Tuning a helical minibinder against a Rieske protein

A surface that mixes greasy and charged groups poses an awkward problem: a binder has to cover the hydrocarbon without stranding polar atoms away from water. The site on this target, a Rieske (2Fe-2S) protein from Flavobacteriaceae, was such a surface. It combined the largely nonpolar target residues P20, Y37, I39, V67 and I81 with an acidic loop carrying E84, D87, E89 and E91. All structures and outcomes here were computed, with each swap judged by how favorable the modelled interface looked, and nothing was measured.

Target sequence: MNFRFQLNLNLPEYNDLQFPGNSYATYNHGVRGVVIYNINNQQYAAFELSDPNHPPSSCSGMTVNGVIASCGCDDNEYNVITGELVDGEGEYTMQPYRVQRSGDLLEVFN

Starting binder sequence: DSEAVLARIREVFKVIAEKMERLRKEIKEGDSEEARRRLSLKIANAKGLYAVAKENGADAELLEDFEKAIND

Structure prediction before any mutation:
């Protein structure tokens, strides 16, 4: 299962990813979406938005508010900096994706 | 720059620390294997955030707050 997509950080929708501490969520990629977090303009975190501790369903695509991803099915919450569960139940962390920045292009892939 | 990422780390830490304190109280009042397991996961999460905070220039006050929560 291969995916790869690019974000041009000069476009208004993605420009926040030029600034450390900001996240961006897209629901056009991955299983239920991808959240991307800018750590320091060199390192980025990216995670799958399908709740890893809930069977796939219409509500298991997580929504992001700030640095917290929340499952619509239950009380599961994850921090988008490390992908680890901050509330709720489960043994799995969010599925990570790799991120590579080249100039103003950000590439996300598995 | 690093101030913005540290503000976000503080936001997450606050959530984790509140939940850790609740779990520690629960364990004192009626120790359970489930509560200890949940606390262990919160400690691991806090340790991961601590590493990111330290790598991004967190001040001594923030690092001490992490250490207190982890080592209580």
């Amino acid at each position: 299962m291969n995916f790869r997509f690019q974000l041009n950080l000069n476009l208004p929708e993605y420009n926040d990813l030029q600034f450390p501490g900001n996240s961006y969520a897209t629901y056009n990629h991955g299983v239920r979406g991808v959240v991307i977090y800018n750590i320091n303009n060199q390192q980025y975190a990216a995670f799958e938005l399908s709740d890893p501790n809930h069977p796939p369903s219409s509500c298991s695509g997580m929504t992001v508010n700030g640095v917290i991803a929340s499952c619509g099915c239950d009380d599961n919450e994850y921090n988008v900096i490390t992908g680890e569960l901050v509330d709720g139940e489960g043994e799995y962390t969010m599925q990570p994706y790799r991120v590579q920045r080249s100039g103003d292009l950000l590439e996300v892939f598995n | 720059d690093s101030e913005a990422v540290l503000a976000r780390i503080r936001e997450v830490f606050k959530v984790i620390a509140e939940k850790m304190e609740r779990l520690r109280k629960e364990i004192k009042e009626g120790d359970s294997e489930e509560a200890r397991r949940r606390l262990s996961l919160k400690i691991a999460n806090a340790k991961g955030l601590y590493a990111v905070a330290k790598e991004n220039g967190a001040d001594a006050e923030l690092l001490e707050d992490f250490e207190k929560a982890i080592n209580d």

The 72-residue binder met the site with two helices. On the first, V5 lay against target Y37 and I39, R8 reached target G21 and V67, and K19 paired with target D87. On the second, R38 paired with target E89, N45 hydrogen-bonded to target N79 and the L85 backbone, and L49 rested on target I81. Every swap below was made in the binder, and each variant was compared with the reference, the best design up to that point.

The first variant combined R8N with E33D and was predicted to bind far better. The asparagine kept the arginine's hydrogen bond to the target G21 backbone and its contact with V67, and added a hydrogen bond to target Y37. A short amide can both donate and accept hydrogen bonds, and has less flexibility to lose than arginine. Binder position 33 had no lasting contact either way, so R8N was the likelier cause, though it was not tested alone. Binder N45 lost its bond to target N79, but this variant became the reference.

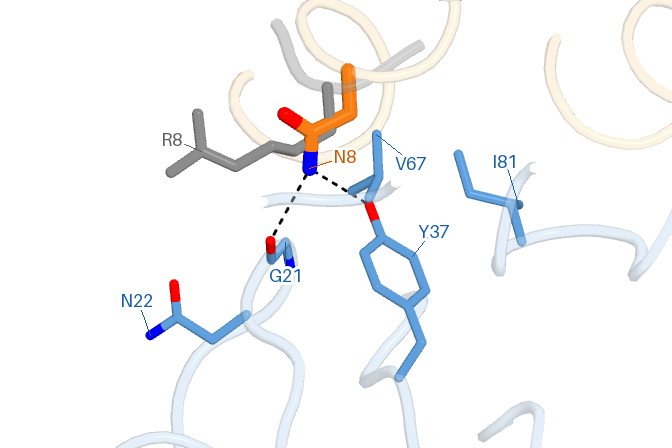
R8N near target G21, Y37 and V67, with the old side chain in gray, the new one in orange and target residues in blue. Dashes in these pictures mark polar contacts in a single prediction; the text goes by what most predictions agree on, which may be fewer bonds.

V5L with D72G left predicted binding about the same. On the first helix, leucine stayed against target Y37 and I39 but exchanged P20 for I81, apparently an even trade of nonpolar contacts. Binder position 72, at the chain's end, stayed clear of the target. Neither swap was kept.

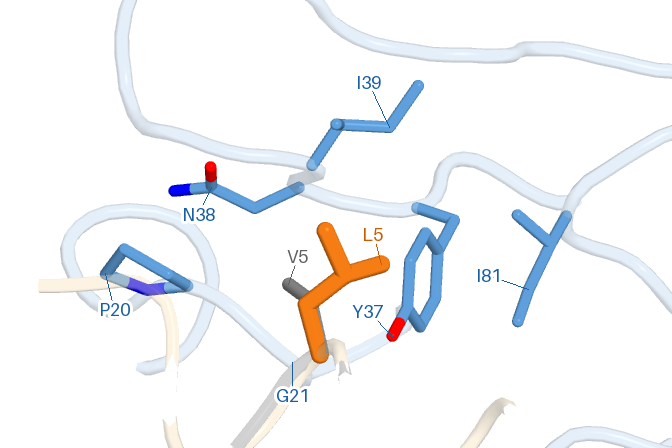
V5L among target P20, Y37, I39 and I81.

A44R, N45Q and G48N, together on the second helix, were expected to help. The alanine and glycine had only grazed target E84, whereas R44 formed a salt bridge with it and N48 a hydrogen bond. Q45 preserved the old contacts with target E84 and the L85 backbone, and binder K42 gained hydrogen bonds to the target L85 and V86 backbone. Surrounding the carboxylate with donors plausibly outweighed the packing lost between binder V5 and target Y37 and between binder L49 and target T82. No single swap could be credited, and all three entered the reference.

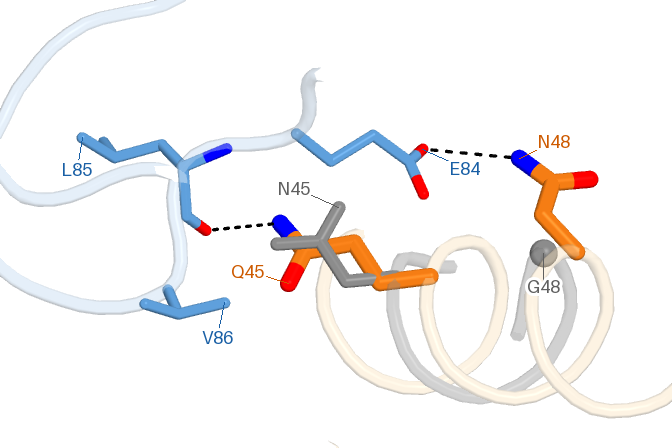
N45Q and G48N beside target E84, L85 and V86.

D1L, N8W and N48Y were predicted to diminish binding sharply. The model found no reliable placement for the binder, so there were no new contacts to read. Binder D1 had only brushed target P20, but both asparagines had made hydrogen bonds, which bulky rings might have been unable to reproduce. The reference stood.

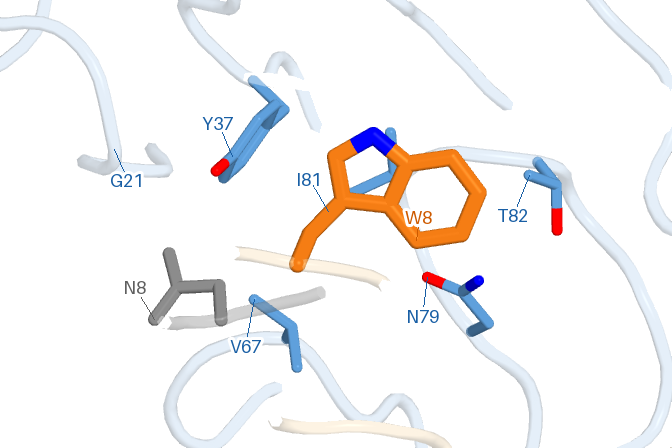
N8W with target G21, Y37, V67 and I81.

The variant carrying N8V and V15H was predicted to bind far worse and was dropped. Its position on the target was also uncertain. Valine is close to asparagine in size, but its side chain cannot hydrogen-bond to target G21 or Y37. That offered one explanation, although histidine at binder position 15, where valine had skimmed target V86, could have contributed.

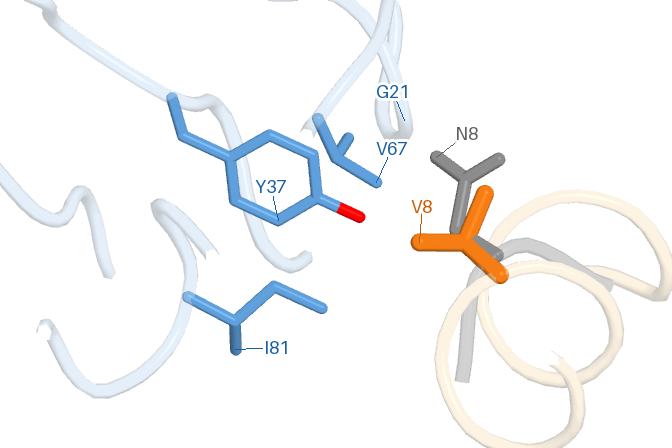
N8V with target G21, Y37, V67 and I81.

Pairing I16F with L49Q was expected to hurt badly. Each new side chain found a partner: F16 pressed on target V86, which isoleucine had hardly reached, and Q49 hydrogen-bonded to target N79. However, the leucine's packing on target I81 disappeared, as did the bonds from binder K42 to the target L85 backbone and from binder N56 to target N40. A new polar contact may have been poor compensation for uncovering a nonpolar residue. Both swaps were discarded.

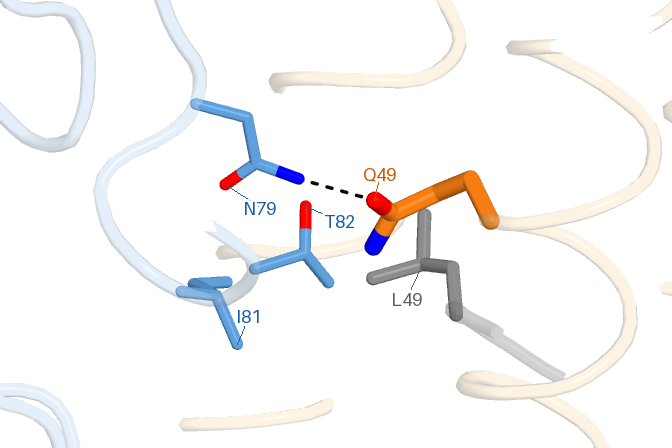
L49Q near target N79, I81 and T82.

K19Q alone made no appreciable difference to predicted binding. The first-helix lysine had lain across target V86 and D87, forming a salt bridge with the latter. Glutamine hydrogen-bonded to the V86 backbone instead, and was not adopted.

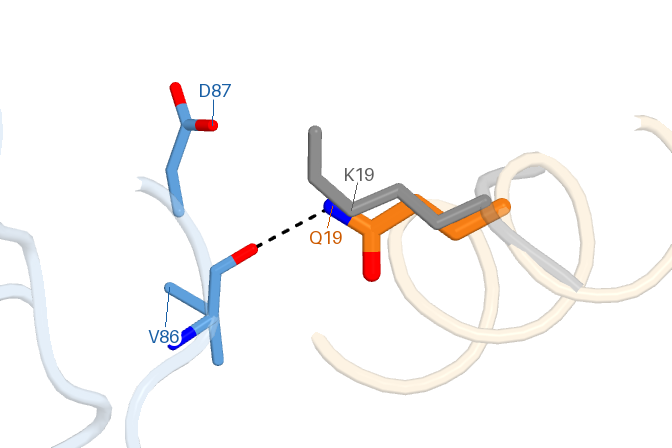
K19Q beside target V86 and D87.

With K19A, too, the binder was predicted to bind about as well as the reference. Alanine made no persistent contact, so the lysine's salt bridge seemed to be worth little, as is common for charge pairs that water can readily solvate. The reference retained K19.

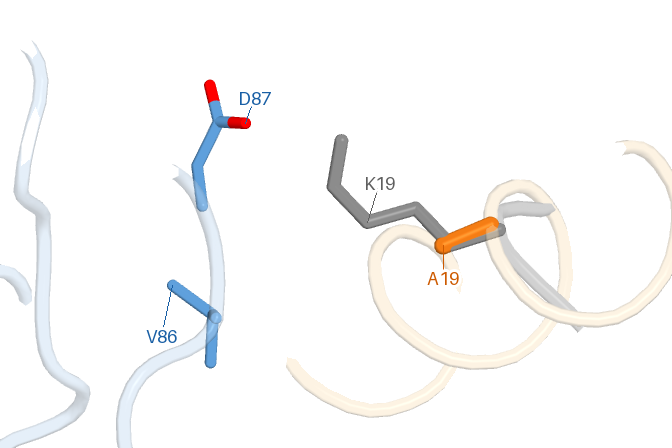
K19A beside target V86 and D87.

D1S, I16W and N48F together were expected to hurt severely, and were rejected. No dependable binding arrangement emerged. Phenylalanine could not supply the hydrogen bond from binder position 48 to target E84, and tryptophan might have crowded target V86, but these remained guesses.

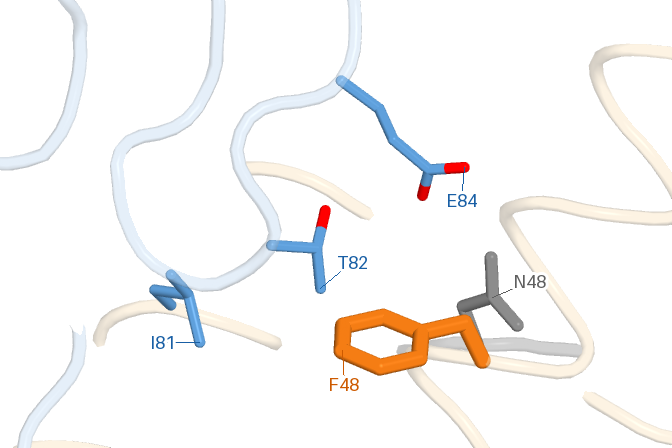
N48F near target I81, T82 and E84, with the variant laid onto the earlier design's pose.

A variant with V5Y, R44K and E55K was predicted to bind much worse. The tyrosine lay on target Y37 and I81, abandoning the valine's contacts with P20 and I39. K44 did not maintain the salt bridge to target E84, and K55 lost the glutamate's faint touch on target Q43. Binder K42 and N56 also lost their bonds to target L85 and N40. Such scattered losses suggested that the binder sat less snugly, perhaps because of the large ring at position 5. Nothing was carried forward.

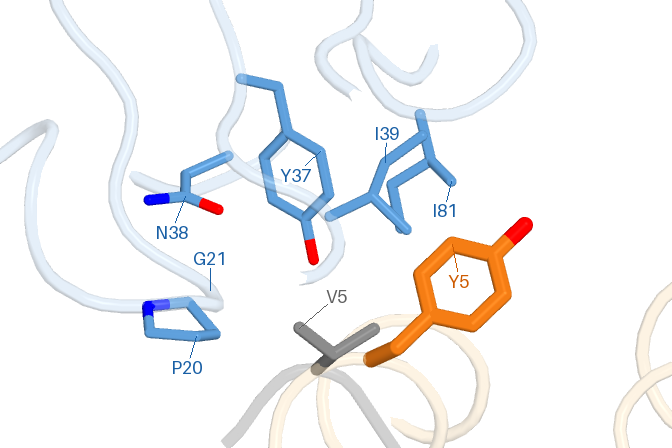
V5Y among target P20, Y37, I39 and I81.

Introducing D1Y, I9W and Q45Y was predicted to diminish binding greatly. Binder Y1 grazed target I39, W9 covered target I81 and T82, and Y45 left target E84 to stretch along L85 to G88, bonding to the G88 backbone. The binder shifted and acquired new salt bridges, but its K42 lost hold of the target backbone and its V5 left target I39. The added bulk seemed to have displaced a better fit, and the reference was unchanged.

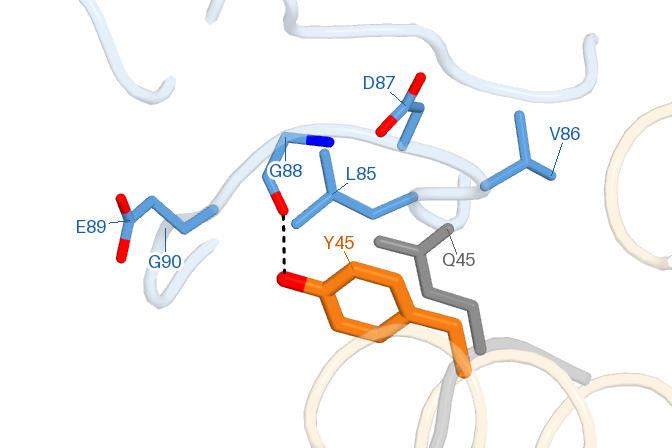
Q45Y along target L85 to G90, with the old binder laid onto the new pose.

N8R with K19R was expected to hurt substantially and was set aside. Binder R19 still paired with target D87, while R8 touched target V67 without the hydrogen bonds to G21 and Y37. Binder E34 also came close to the like-charged target E89. Since position 19 had tolerated both glutamine and alanine, the loss of N8 was the more probable cause.

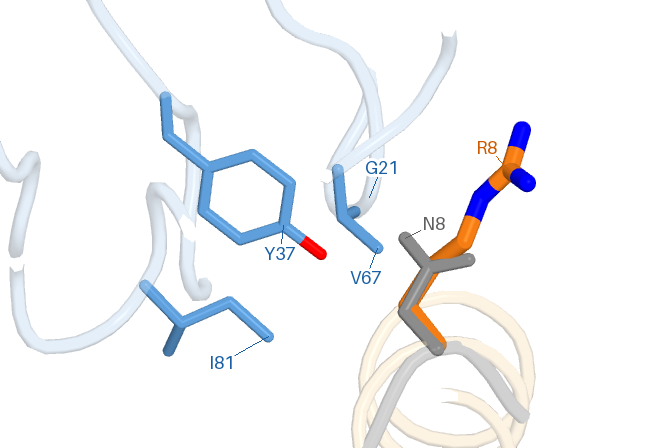
N8R with target G21, Y37, V67 and I81.

For D1N, R38W and N48H, predicted binding was essentially unchanged. Binder position 1 still only brushed target P20. Tryptophan packed against target E89 and G90, where arginine had made little contact in this reference. Histidine gave up the hydrogen bond to target E84 but lay against both T82 and E84. That bond therefore looked dispensable in this combination, with a compact polar ring in place. The swaps were not retained.

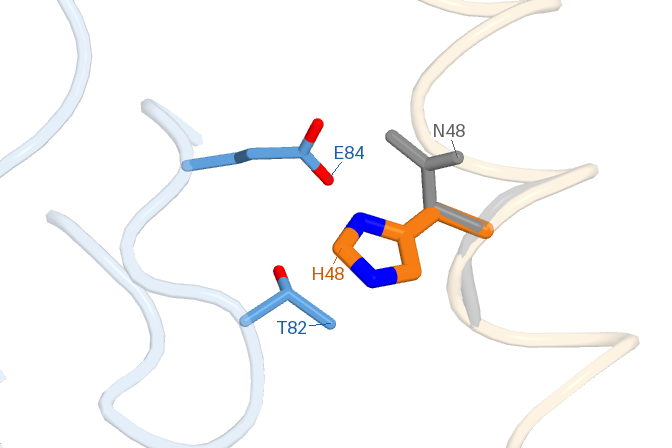
N48H beside target T82 and E84.

The combination of I9R, V15M and N48Y was predicted to bind far worse, and the model could not settle on a placement. Binder I9 and V15 had sat at the fringes of target I81 and V86. A charge beside I81 could have been costly, as could tyrosine at position 48, where large rings had repeatedly accompanied poor predictions but were never tested alone. The reference stayed.

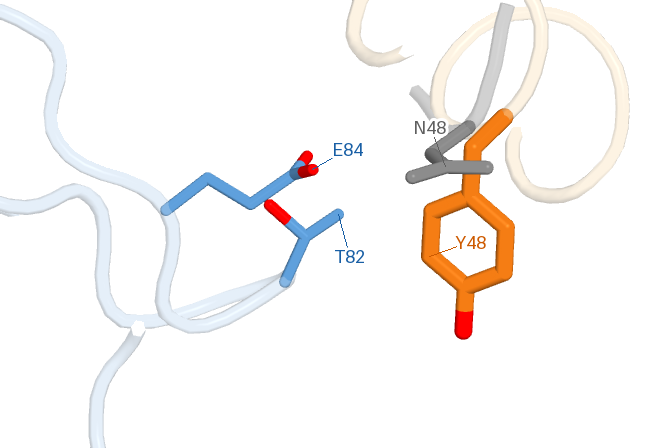
N48Y near target T82 and E84, with the variant laid onto the earlier design's pose.

V12L by itself was predicted to boost binding. On the first helix, valine had packed only against target N79, while the longer leucine also reached V67 and I81. Binder V5 regained target Y37, and binder Q45 bonded to target N79. One extra carbon apparently filled a nonpolar gap, enough to outweigh binder E34 approaching target E89. This variant became the reference.

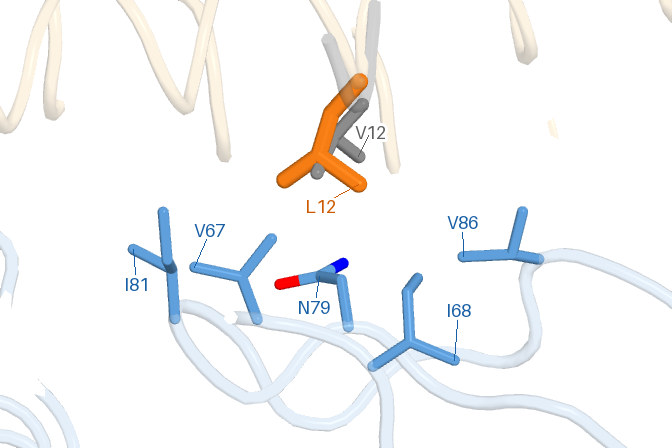
V12L among target V67, N79 and I81.

R38P with R44K was expected neither to help nor to hurt. The salt bridges from these second-helix positions to target E89 and E84 both vanished. Meanwhile binder R37 paired with target E91, binder K42 packed on target V86, and the like-charge approach between binder E34 and target E89 eased. Either the original bridges mattered little or these changes compensated. Both arginines remained in the reference.

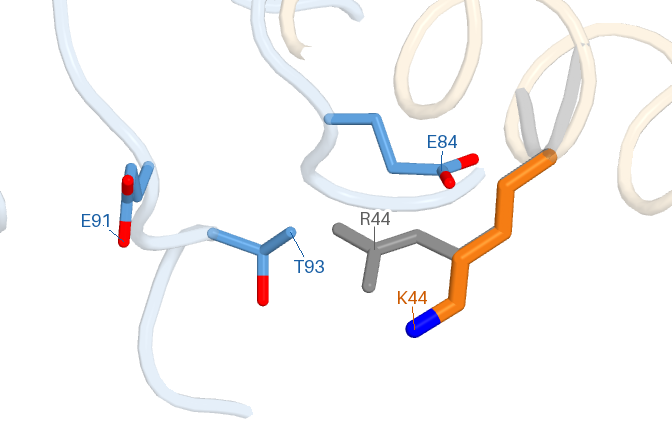
R44K with target E84, E91 and T93.

K42E, R44F and Q45L were predicted to diminish binding steeply and were discarded. E42 lost the lysine's bonds to the target L85 and V86 backbone and put a negative charge near an acidic loop. F44 and L45 packed on target E84, but the salt bridge and all of the glutamine's hydrogen bonds were gone. The binder shifted, and its L12 came off target I81. Nonpolar contact was apparently no substitute for hydrogen bonding along this loop.

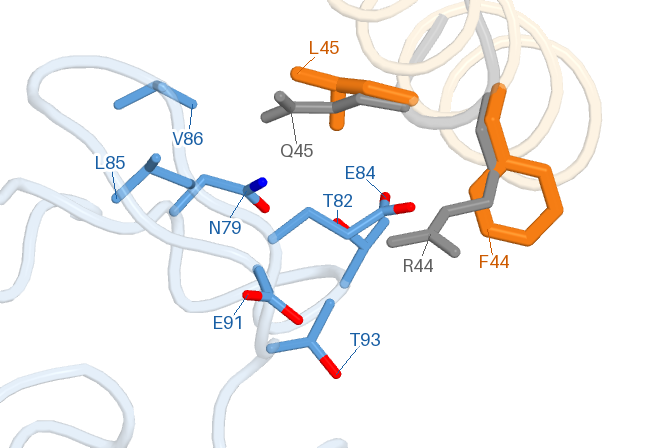
Q45L and R44F near target N79, E84, L85 and V86.

A4R was predicted to bind much like the reference and was not kept. Near the start of the first helix, alanine had skimmed target P20 and G21. Arginine packed on G21, but binder V5 lost P20, possibly cancelling any gain.

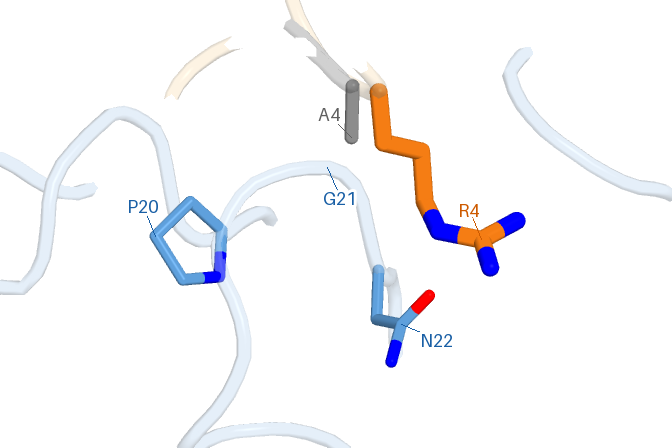
A4R beside target P20, G21 and N22.

A4K likewise left predicted binding level. Lysine packed on target G21 and hydrogen-bonded to N22, and binder E34 no longer lay close to target E89. The contacts did not explain why these changes brought no benefit, and alanine stayed.

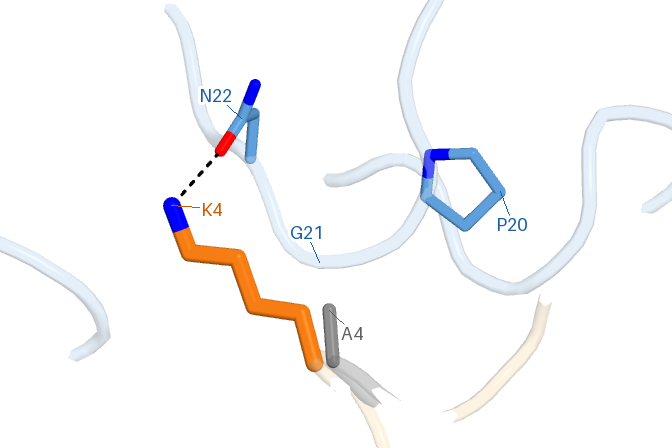
A4K beside target P20, G21 and N22.

The best design overall was thus the V12L variant, carrying R8N, V12L, E33D, A44R, N45Q and G48N. It was predicted to bind far better than the start, with a confidently modelled interface.

Final binder sequence: DSEAVLANIRELFKVIAEKMERLRKEIKEGDSDEARRRLSLKIRQAKNLYAVAKENGADAELLEDFEKAIND

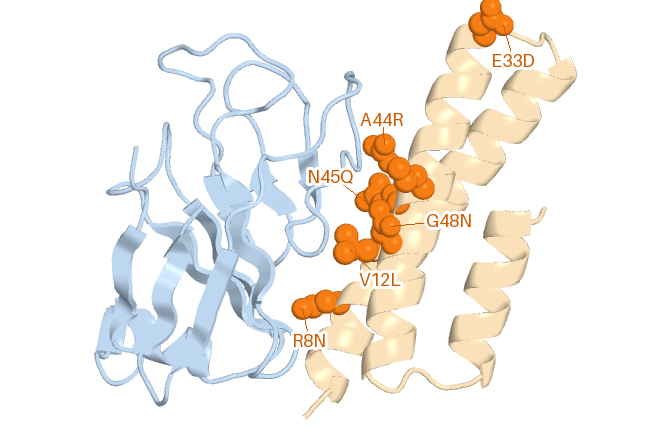
The final complex, with the target in pale blue, the binder in pale orange and side chains that differ from the start as orange spheres.

For this target, the predictions favored moderately sized aliphatic side chains over the nonpolar patch: valine or leucine at binder position 5 against target Y37 and I39, leucine at 12 against V67 and I81, and leucine at 49 against I81. At binder position 8 they favored asparagine, a short amide bonding to target G21 and Y37.

Along the acidic loop they favored hydrogen-bond donors, with binder K42 and Q45 engaging the target backbone and a compact polar residue at 48 beside target E84. Individual salt bridges from binder positions 19, 38 and 44 appeared negotiable, and longer basic side chains at 4 added nothing. Though the evidence came from combined swaps, the predictions argued against replacing N8, making 42 acidic or 49 polar, stripping the amide from 45, and putting large aromatic rings at 5, 45 or 48.